The target is an ASCH domain-containing protein from Cytophagales.

Target sequence: MATNKNRVKKYIAESINLEDIYYESILSKTKTTTIRIGYVIFNDITTNLTFNSKPTIKAIIKKLDYSKTFRALDKNDAVNDGYESVDKLKNDLKKYYPDIEDDSPLTIITFLPL

Starting nanobody, numbered sequentially along its chain: QVQLQESGGGLVQAGGSLRLSCKASGITVSSYYMTWYRQAPGKERELVALINRGGGTTTVDSVKGRFTISRDNVQNTVYLEMNNLKPEDTAVYYCNALTIYSGEEYWGQGTQVTVSS

Modelled complex:
Amino acid sequence: MATNKNRVKKYIAESINLEDIYYESILSKTKTTTIRIGYVIFNDITTNLTFNSKPTIKAIIKKLDYSKTFRALDKNDAVNDGYESVDKLKNDLKKYYPDIEDDSPLTIITFLPL
Amino acid sequence: QVQLQESGGGLVQAGGSLRLSCKASGITVSSYYMTWYRQAPGKERELVALINRGGGTTTVDSVKGRFTISRDNVQNTVYLEMNNLKPEDTAVYYCNALTIYSGEEYWGQGTQVTVSS
């Protein structure tokens, strides 16, 4: 029987919902990734970046990186996600995912606005 | 080794048509997301059209209805059919192959398309 670490929560995404505060950094390409807890897959590499009060941005998925846990996030991950430091990235992730743990698996989604 | 070789570019009058080809070796085009990009002088390289592994296609709004991407799996070749060309389509056009799970990406050397008014 597989251990709890072998049970993988899989989520098929049809779009990527993001906070309005990231809209400008996404357009300027200073934020090129978004990070989700668990394993997120897509049926198509064309997708929509959706916001609460900003226009939808069409995008393609360039990469789905499943190799990182929360503990393993580094400076390059933070910079690509639009953060000046890994500590600031991790603090925000804890706000979005209050139950996140060091060994929580992550999906790092790299996207390119069309 | 992987090679993507573009061909079919050239000089064409506005309103004209061209068909670009991207012949692949070292990969099977149906196993990759195949994309045409273009880069005009002084501008960033931009995506133009994409064909998924299953054959579904996407084109950007600026060329929708004028450009068509297609794939021939037997000849291992991807095409970009460009109709009703405009001077703003002038650019170097690049073929690109991508797998998203490994991040493996390959580029051709590009072919020049010049549209005169």

Every structure here, and every gain, loss or lack of change, is a computed estimate rather than a measurement.

## Candidate 1: Y33K and S102Y

We begin with Y33K in CDR1 and S102Y in CDR3, a pair that is inferior to the starting design by the score. Originally, the binder's Tyr33 rests against target Ile45, while its Ser102 only grazes target Lys63. After the substitutions, the nanobody cannot be placed reliably on the target, and we cannot tell which is responsible.

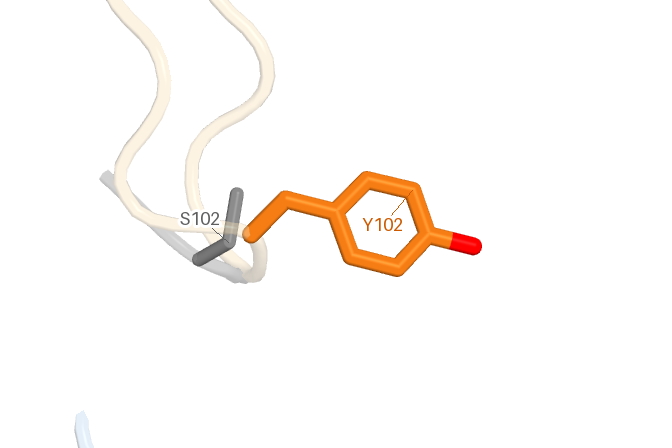
S102Y, overlaid on the earlier pose, has the old side chain in gray and the new in orange; target residues, blue in close-ups, are too distant to appear. Throughout, dashed lines are the polar contacts of just the one model drawn; the text counts only contacts that most of the models share.

## Candidate 2: L50I and G103K

Combining L50I in CDR2 with G103K in CDR3 is expected to reduce affinity. In the starting design, Leu50 lies against target Ile45 and Thr46, and Gly103 brushes target Lys63. A lysine there might be repelled by the like charge, but with two changes and no dependable pose, that remains a guess.

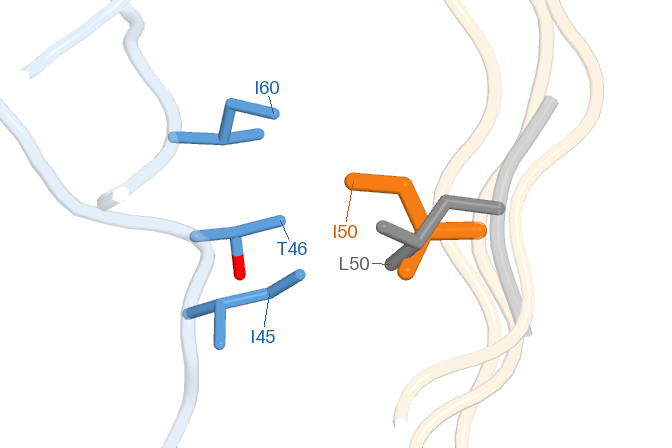
L50I is shown with target Ile45, Thr46 and Ile60.

## Candidate 3: N52D

Next comes N52D in CDR2, which is inferior by the score. The binder's Asn52 makes a hydrogen bond to target Asp44, whereas the variant has no clear binding position. Aspartate keeps the size of asparagine but trades its hydrogen-bond donor for a negative charge, probably a poor match for an acidic partner.

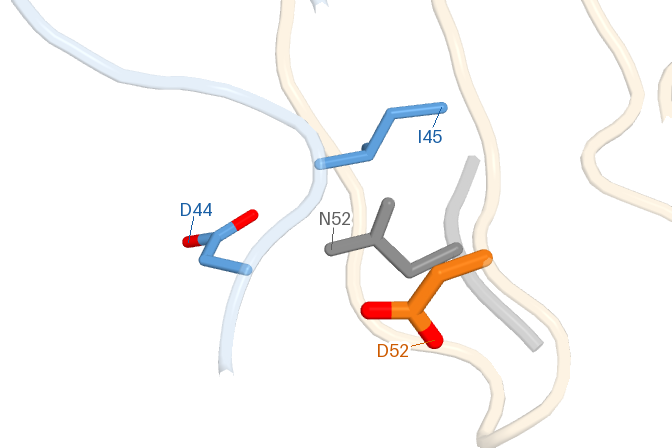
N52D appears beside target Asp44 and Ile45.

## Candidate 4: I100L and S102T

With I100L and S102T, both in CDR3, we expect reduced affinity. The binder's Ile100 nestles among target Ile45, Ile61, Lys62 and Leu64, and shares a backbone-to-backbone hydrogen bond with that leucine. Moving the side chain's branch point may spoil this fit, though the variant's placement is uncertain and S102T could contribute.

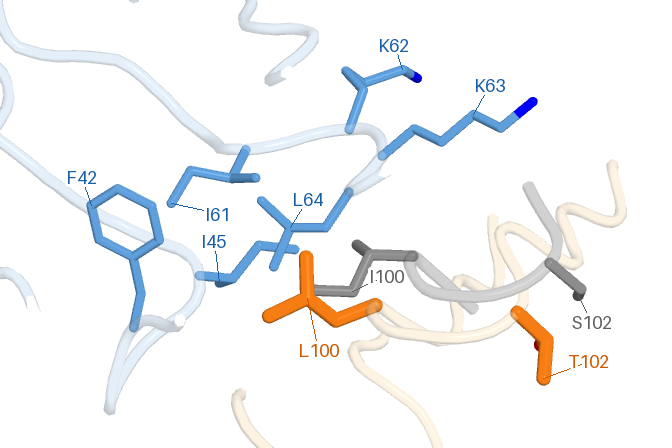
I100L and S102T are drawn with target residues including Ile45, Ile61, Lys62 and Leu64.

## Candidate 5: Y33N

Back in CDR1, Y33N is superior by the score. Asn33 touches target Ile45 as the tyrosine does, while the hydrogen bond from binder Asn52 to target Asp44 disappears. These contacts do not explain the gain, though they suggest the ring is dispensable. We carry Y33N forward in the best design so far.

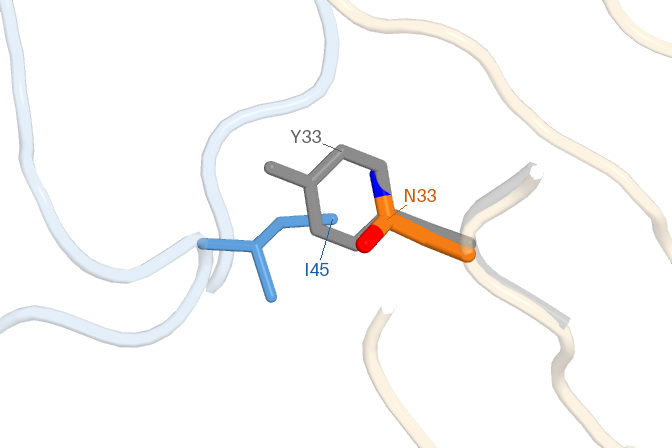
Y33N is seen next to target Ile45.

## Candidate 6: N33Y and Y101R

Pairing the reversal N33Y with Y101R in CDR3 is expected to reduce affinity sharply. Beforehand, binder Asn33 contacts target Ile45, and binder Tyr101 lies against target Leu64 and Tyr66. Afterward, no reliable pose emerges. Notice that this candidate is simply the starting design plus Y101R. The reversal gives up our earlier gain, but the lost pose points to arginine, plausibly a poor replacement for a ring on this largely nonpolar patch.

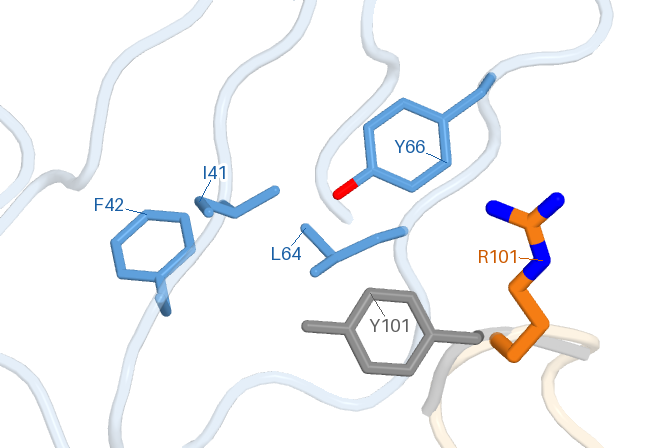
Y101R is shown with target Ile41, Phe42, Leu64 and Tyr66.

## Candidate 7: L98N

By the score, L98N in CDR3 is inferior to the best design so far. Leu98 packs against target Lys62, and Asn98 instead hydrogen-bonds to that residue's backbone. Burying a polar group means stripping away its water, so the new bond may not repay the loss of nonpolar packing.

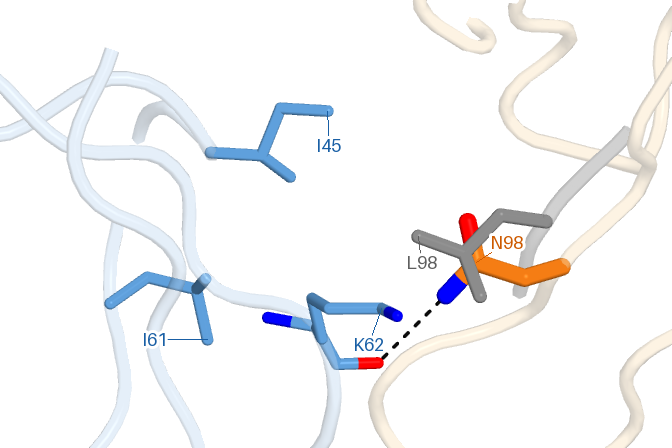
L98N appears with target Ile45, Ile61 and Lys62.

## Candidate 8: E105K

Now take E105K in CDR3, which is far inferior by the score. The binder's Glu105 forms a salt bridge with target Lys62, and with lysine in its place the complex is no longer predicted with confidence. The likely reason is that an attraction between opposite charges becomes a repulsion.

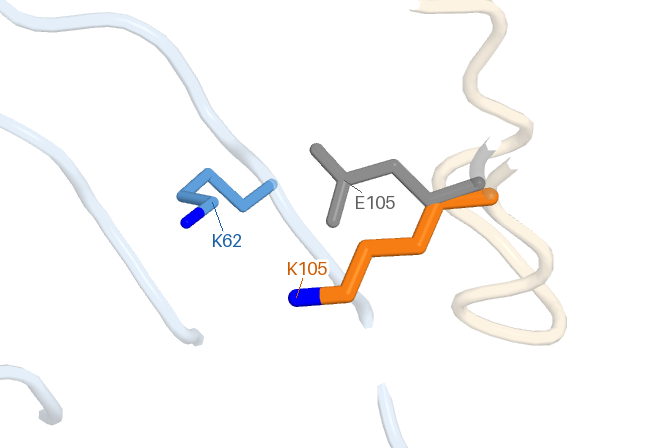
E105K is drawn beside target Lys62.

## Candidate 9: T58R

From T58R in CDR2, we expect a large reduction in affinity. The binder's compact Thr58 sits against target Thr46, while the arginine variant finds no convincing position. Perhaps its bulky, charged tip is hard to accommodate, even with target Asp44 nearby.

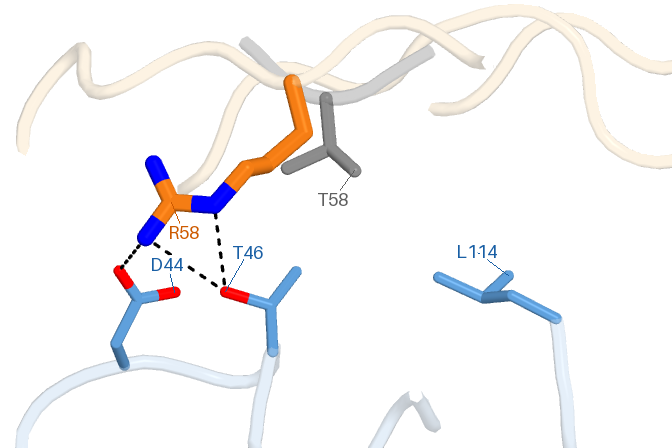
T58R is shown among target Asp44, Thr46 and Leu114.

## Candidate 10: L98F

In CDR3, L98F is expected to enhance affinity. Phe98 keeps the leucine's contact with target Lys62 and also reaches target Ile45. Elsewhere, binder Thr58 switches from packing against target Thr46 to hydrogen-bonding with it. The broad ring plausibly covers more nonpolar surface than leucine or asparagine can. The best design so far now carries Y33N and L98F.

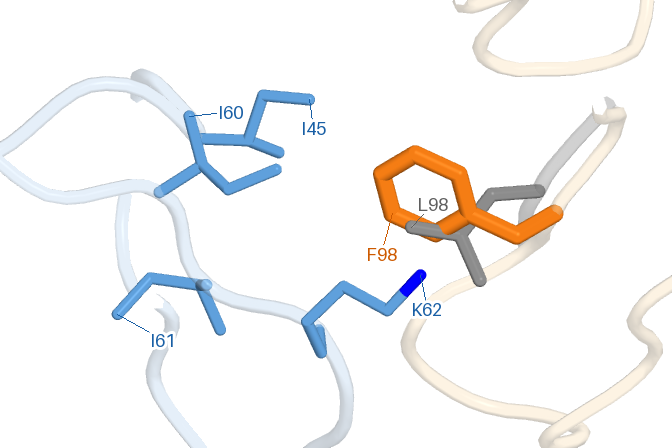
L98F is seen with target Ile45, Ile60, Ile61 and Lys62.

## Candidate 11: L50A

The CDR2 substitution L50A proves far inferior by the score. At this stage, binder Leu50 touches both Ile45 and Ile60 of the target. Alanine's single methyl group is probably too short to span them, and the variant has no trustworthy pose.

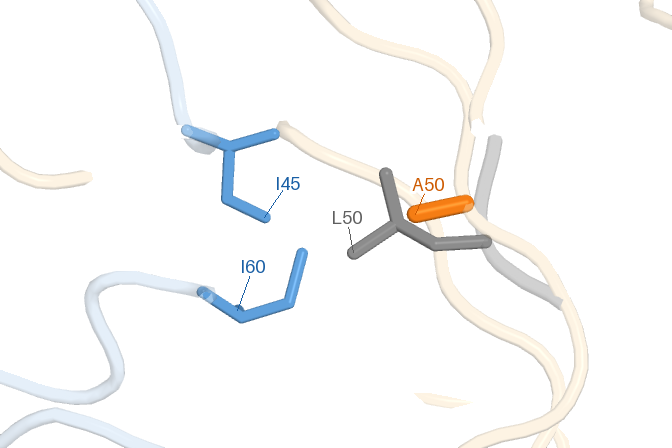
L50A appears alongside target Ile45 and Ile60.

## Candidate 12: I100Y

Turning to I100Y in CDR3, we expect affinity to be greatly reduced. The binder's Ile100 fits against target Ile45, Ile61, Lys62 and Leu64, but the tyrosine variant cannot be positioned with any assurance. A long, rigid ring may crowd this site and pull apart the backbone hydrogen bond to target Leu64.

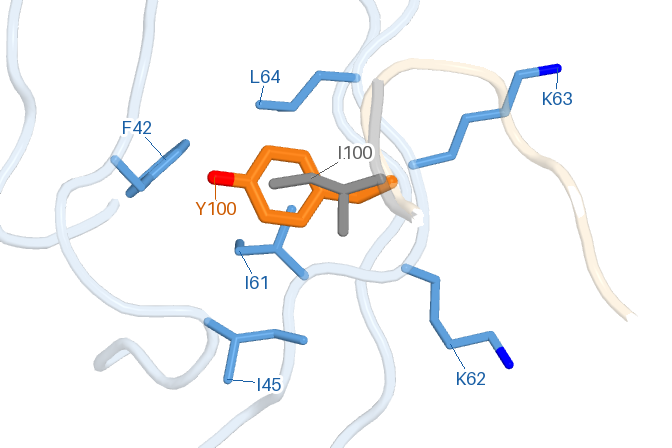
I100Y is shown with target residues including Phe42, Ile45, Ile61 and Leu64.

## Candidate 13: F98A and T99P

Together, F98A and T99P in CDR3 are markedly inferior by the score. Alanine removes the ring that covers target Ile45 and Lys62. The binder's Thr99 hardly meets that lysine, but proline would constrain the backbone right beside binder Ile100. Either could do harm, and there is no reliable structure to help separate them.

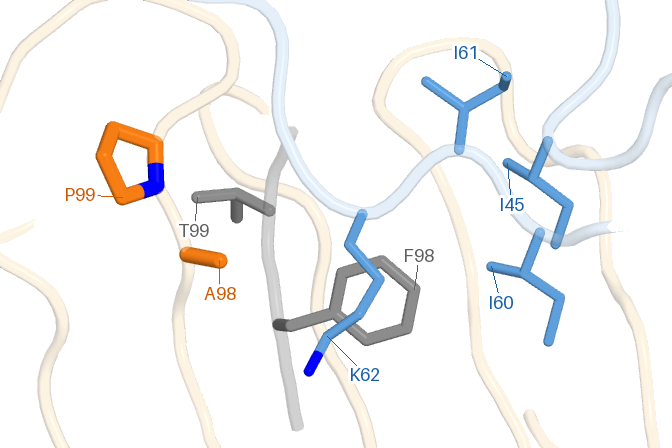
F98A and T99P are drawn with target Ile45, Ile60, Ile61 and Lys62.

## Candidate 14: I100W

The substitution I100W is expected to reduce affinity substantially. Isoleucine's close packing and its backbone bond to target Leu64 give way to an uncertain pose. Tryptophan and tyrosine thus tell a similar story, and the candidate containing leucine also loses ground. We can infer that this site depends on shape as well as hydrophobicity.

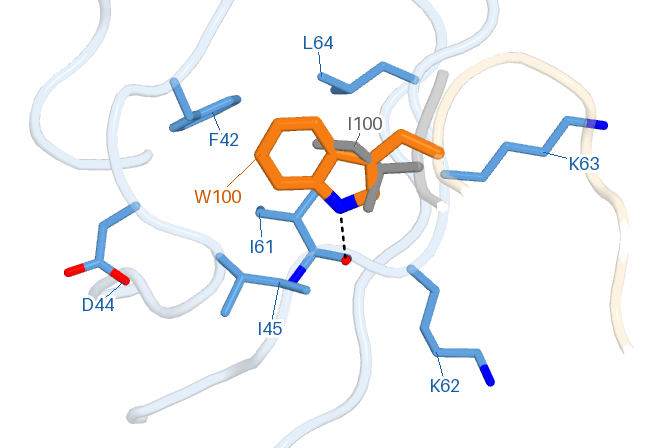
I100W appears among target residues including Phe42, Asp44, Ile45 and Leu64.

## Candidate 15: L50I

Here is L50I on its own, and it is inferior by the score. Ile50 touches the same target residues as Leu50, namely Ile45 and Ile60, so the contacts alone do not account for the loss. Branching closer to the backbone may simply fit less comfortably.

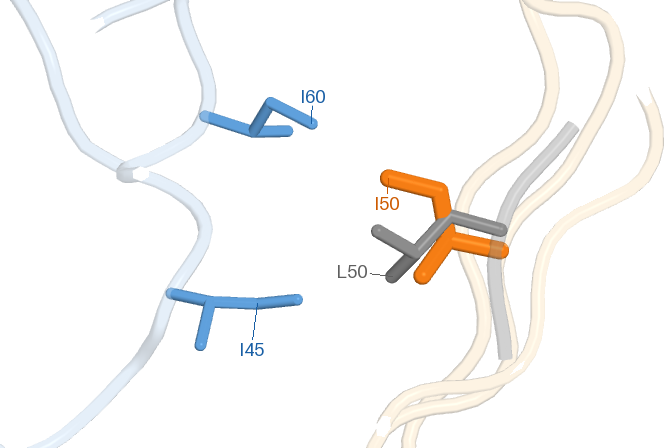
L50I is seen beside target Ile45 and Ile60.

## Candidate 16: L50I and F98M

When L50I comes with F98M, the result is far inferior by the score. Ile50 still meets target Ile45 and Ile60, but Met98 touches only target Lys62, giving up the ring's contact with Ile45. The binder's framework Tyr37 also loses its packing against target Leu112. Since L50I alone costs less, methionine probably adds a penalty of its own.

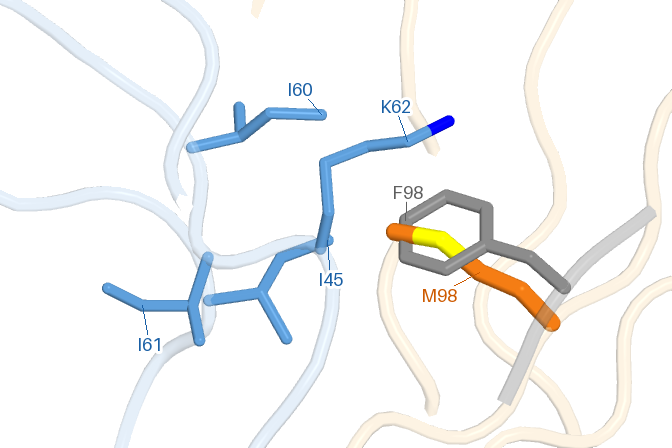
F98M is shown with target Ile45, Ile60, Ile61 and Lys62.

## Candidate 17: F98I

For F98I, the expected reduction in affinity is large. Ile98 keeps target Ile45 but loses target Lys62, the reverse of methionine, and binder Tyr37 loses its hydrogen bond to that lysine. In CDR2, Asn52 regains its bond to target Asp44, while Thr58 returns from hydrogen-bonding to packing with target Thr46. Phenylalanine's advantage seems to lie in reaching both of its partners at once.

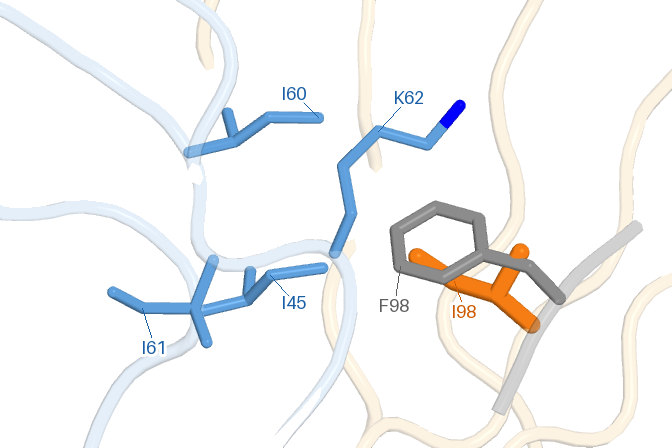
F98I is drawn with target Ile45, Ile60, Ile61 and Lys62.

## Candidate 18: N52K and T58M

Two CDR2 substitutions, N52K and T58M, are together superior by the score. Where Asn52 only rests against target Ile45, Lys52 keeps that contact, forms a salt bridge with target Asp44, and both packs against and hydrogen-bonds to target Thr46. Met58 exchanges threonine's hydrogen bond to Thr46 for packing against it and target Leu114.

A benefit from positive charge would fit the loss with N52D, and uncharged methionine may settle where arginine does not. Neither substitution is tested alone, so the credit goes to the pair, and both join the best design so far.

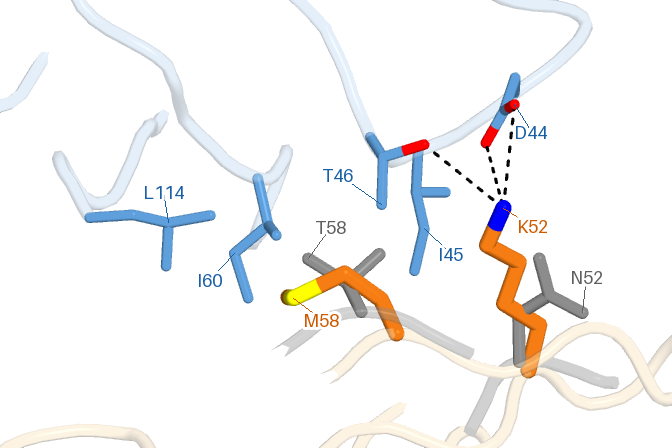
N52K and T58M appear with target Asp44, Ile45, Thr46, Ile60 and Leu114.

## Candidate 19: L50A and T99N

Making L50A in CDR2 alongside T99N in CDR3 is expected to reduce affinity strongly. Before the change, binder Leu50 leans on target Ile45 and binder Thr99 just skims target Lys62. Afterward, the binding position is unresolved. The earlier result with L50A makes alanine the likelier cause, although T99N may contribute.

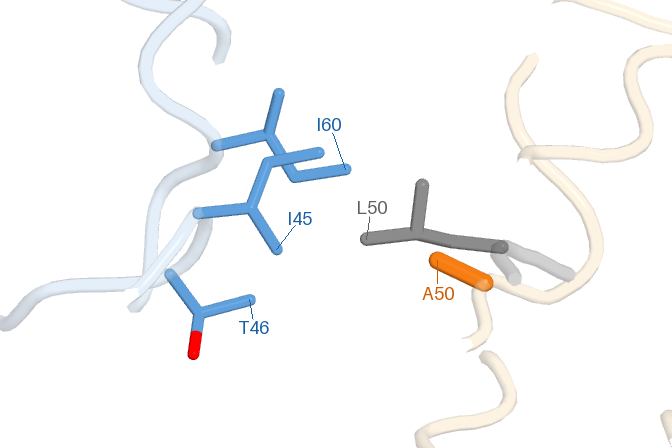
L50A is shown near target Ile45, Thr46 and Ile60.

## The resulting design

The best design overall is candidate 18, which carries Y33N, N52K, T58M and L98F. It is far superior to the starting nanobody by the score, and its interface is predicted with confidence.

Final sequence: QVQLQESGGGLVQAGGSLRLSCKASGITVSSYNMTWYRQAPGKERELVALIKRGGGTMTVDSVKGRFTISRDNVQNTVYLEMNNLKPEDTAVYYCNAFTIYSGEEYWGQGTQVTVSS

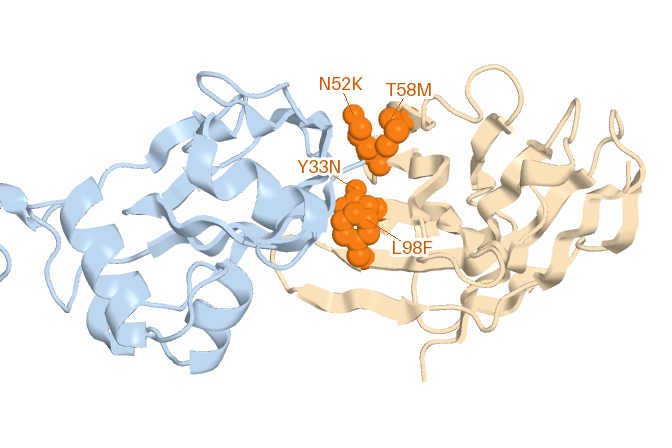
The whole complex has the target in pale blue and the binder in pale orange, with side chains that differ from the start as orange spheres.

## What this target wants

The predictions favor a closely fitted nonpolar core around target Ile45. On the binder, that means a phenylalanine ring at position 98 to span target Ile45, Ile60 and Lys62, leucine at 50, and isoleucine at 100, with its backbone bonded to target Leu64. Binder Tyr101 extends the packing to target Leu64 and Tyr66, while at position 33 asparagine is preferred to tyrosine.

Around that core, they favor complementary charges: binder Glu105 with target Lys62, and binder Lys52 with target Asp44, the latter accompanied by methionine at 58. The framework also takes part, although no substitution tests it. Its Glu44 pairs with target Lys29, its Tyr37 meets target Lys62 and Leu112, and its Leu47 covers target Leu112 and Leu114.

The predictions argue against placing like charges opposite target Asp44 or Lys62. In the binder, they also disfavor large rings at 100, alanine or isoleucine at 50, smaller or polar side chains at 98, and arginine at 58 and probably at 101.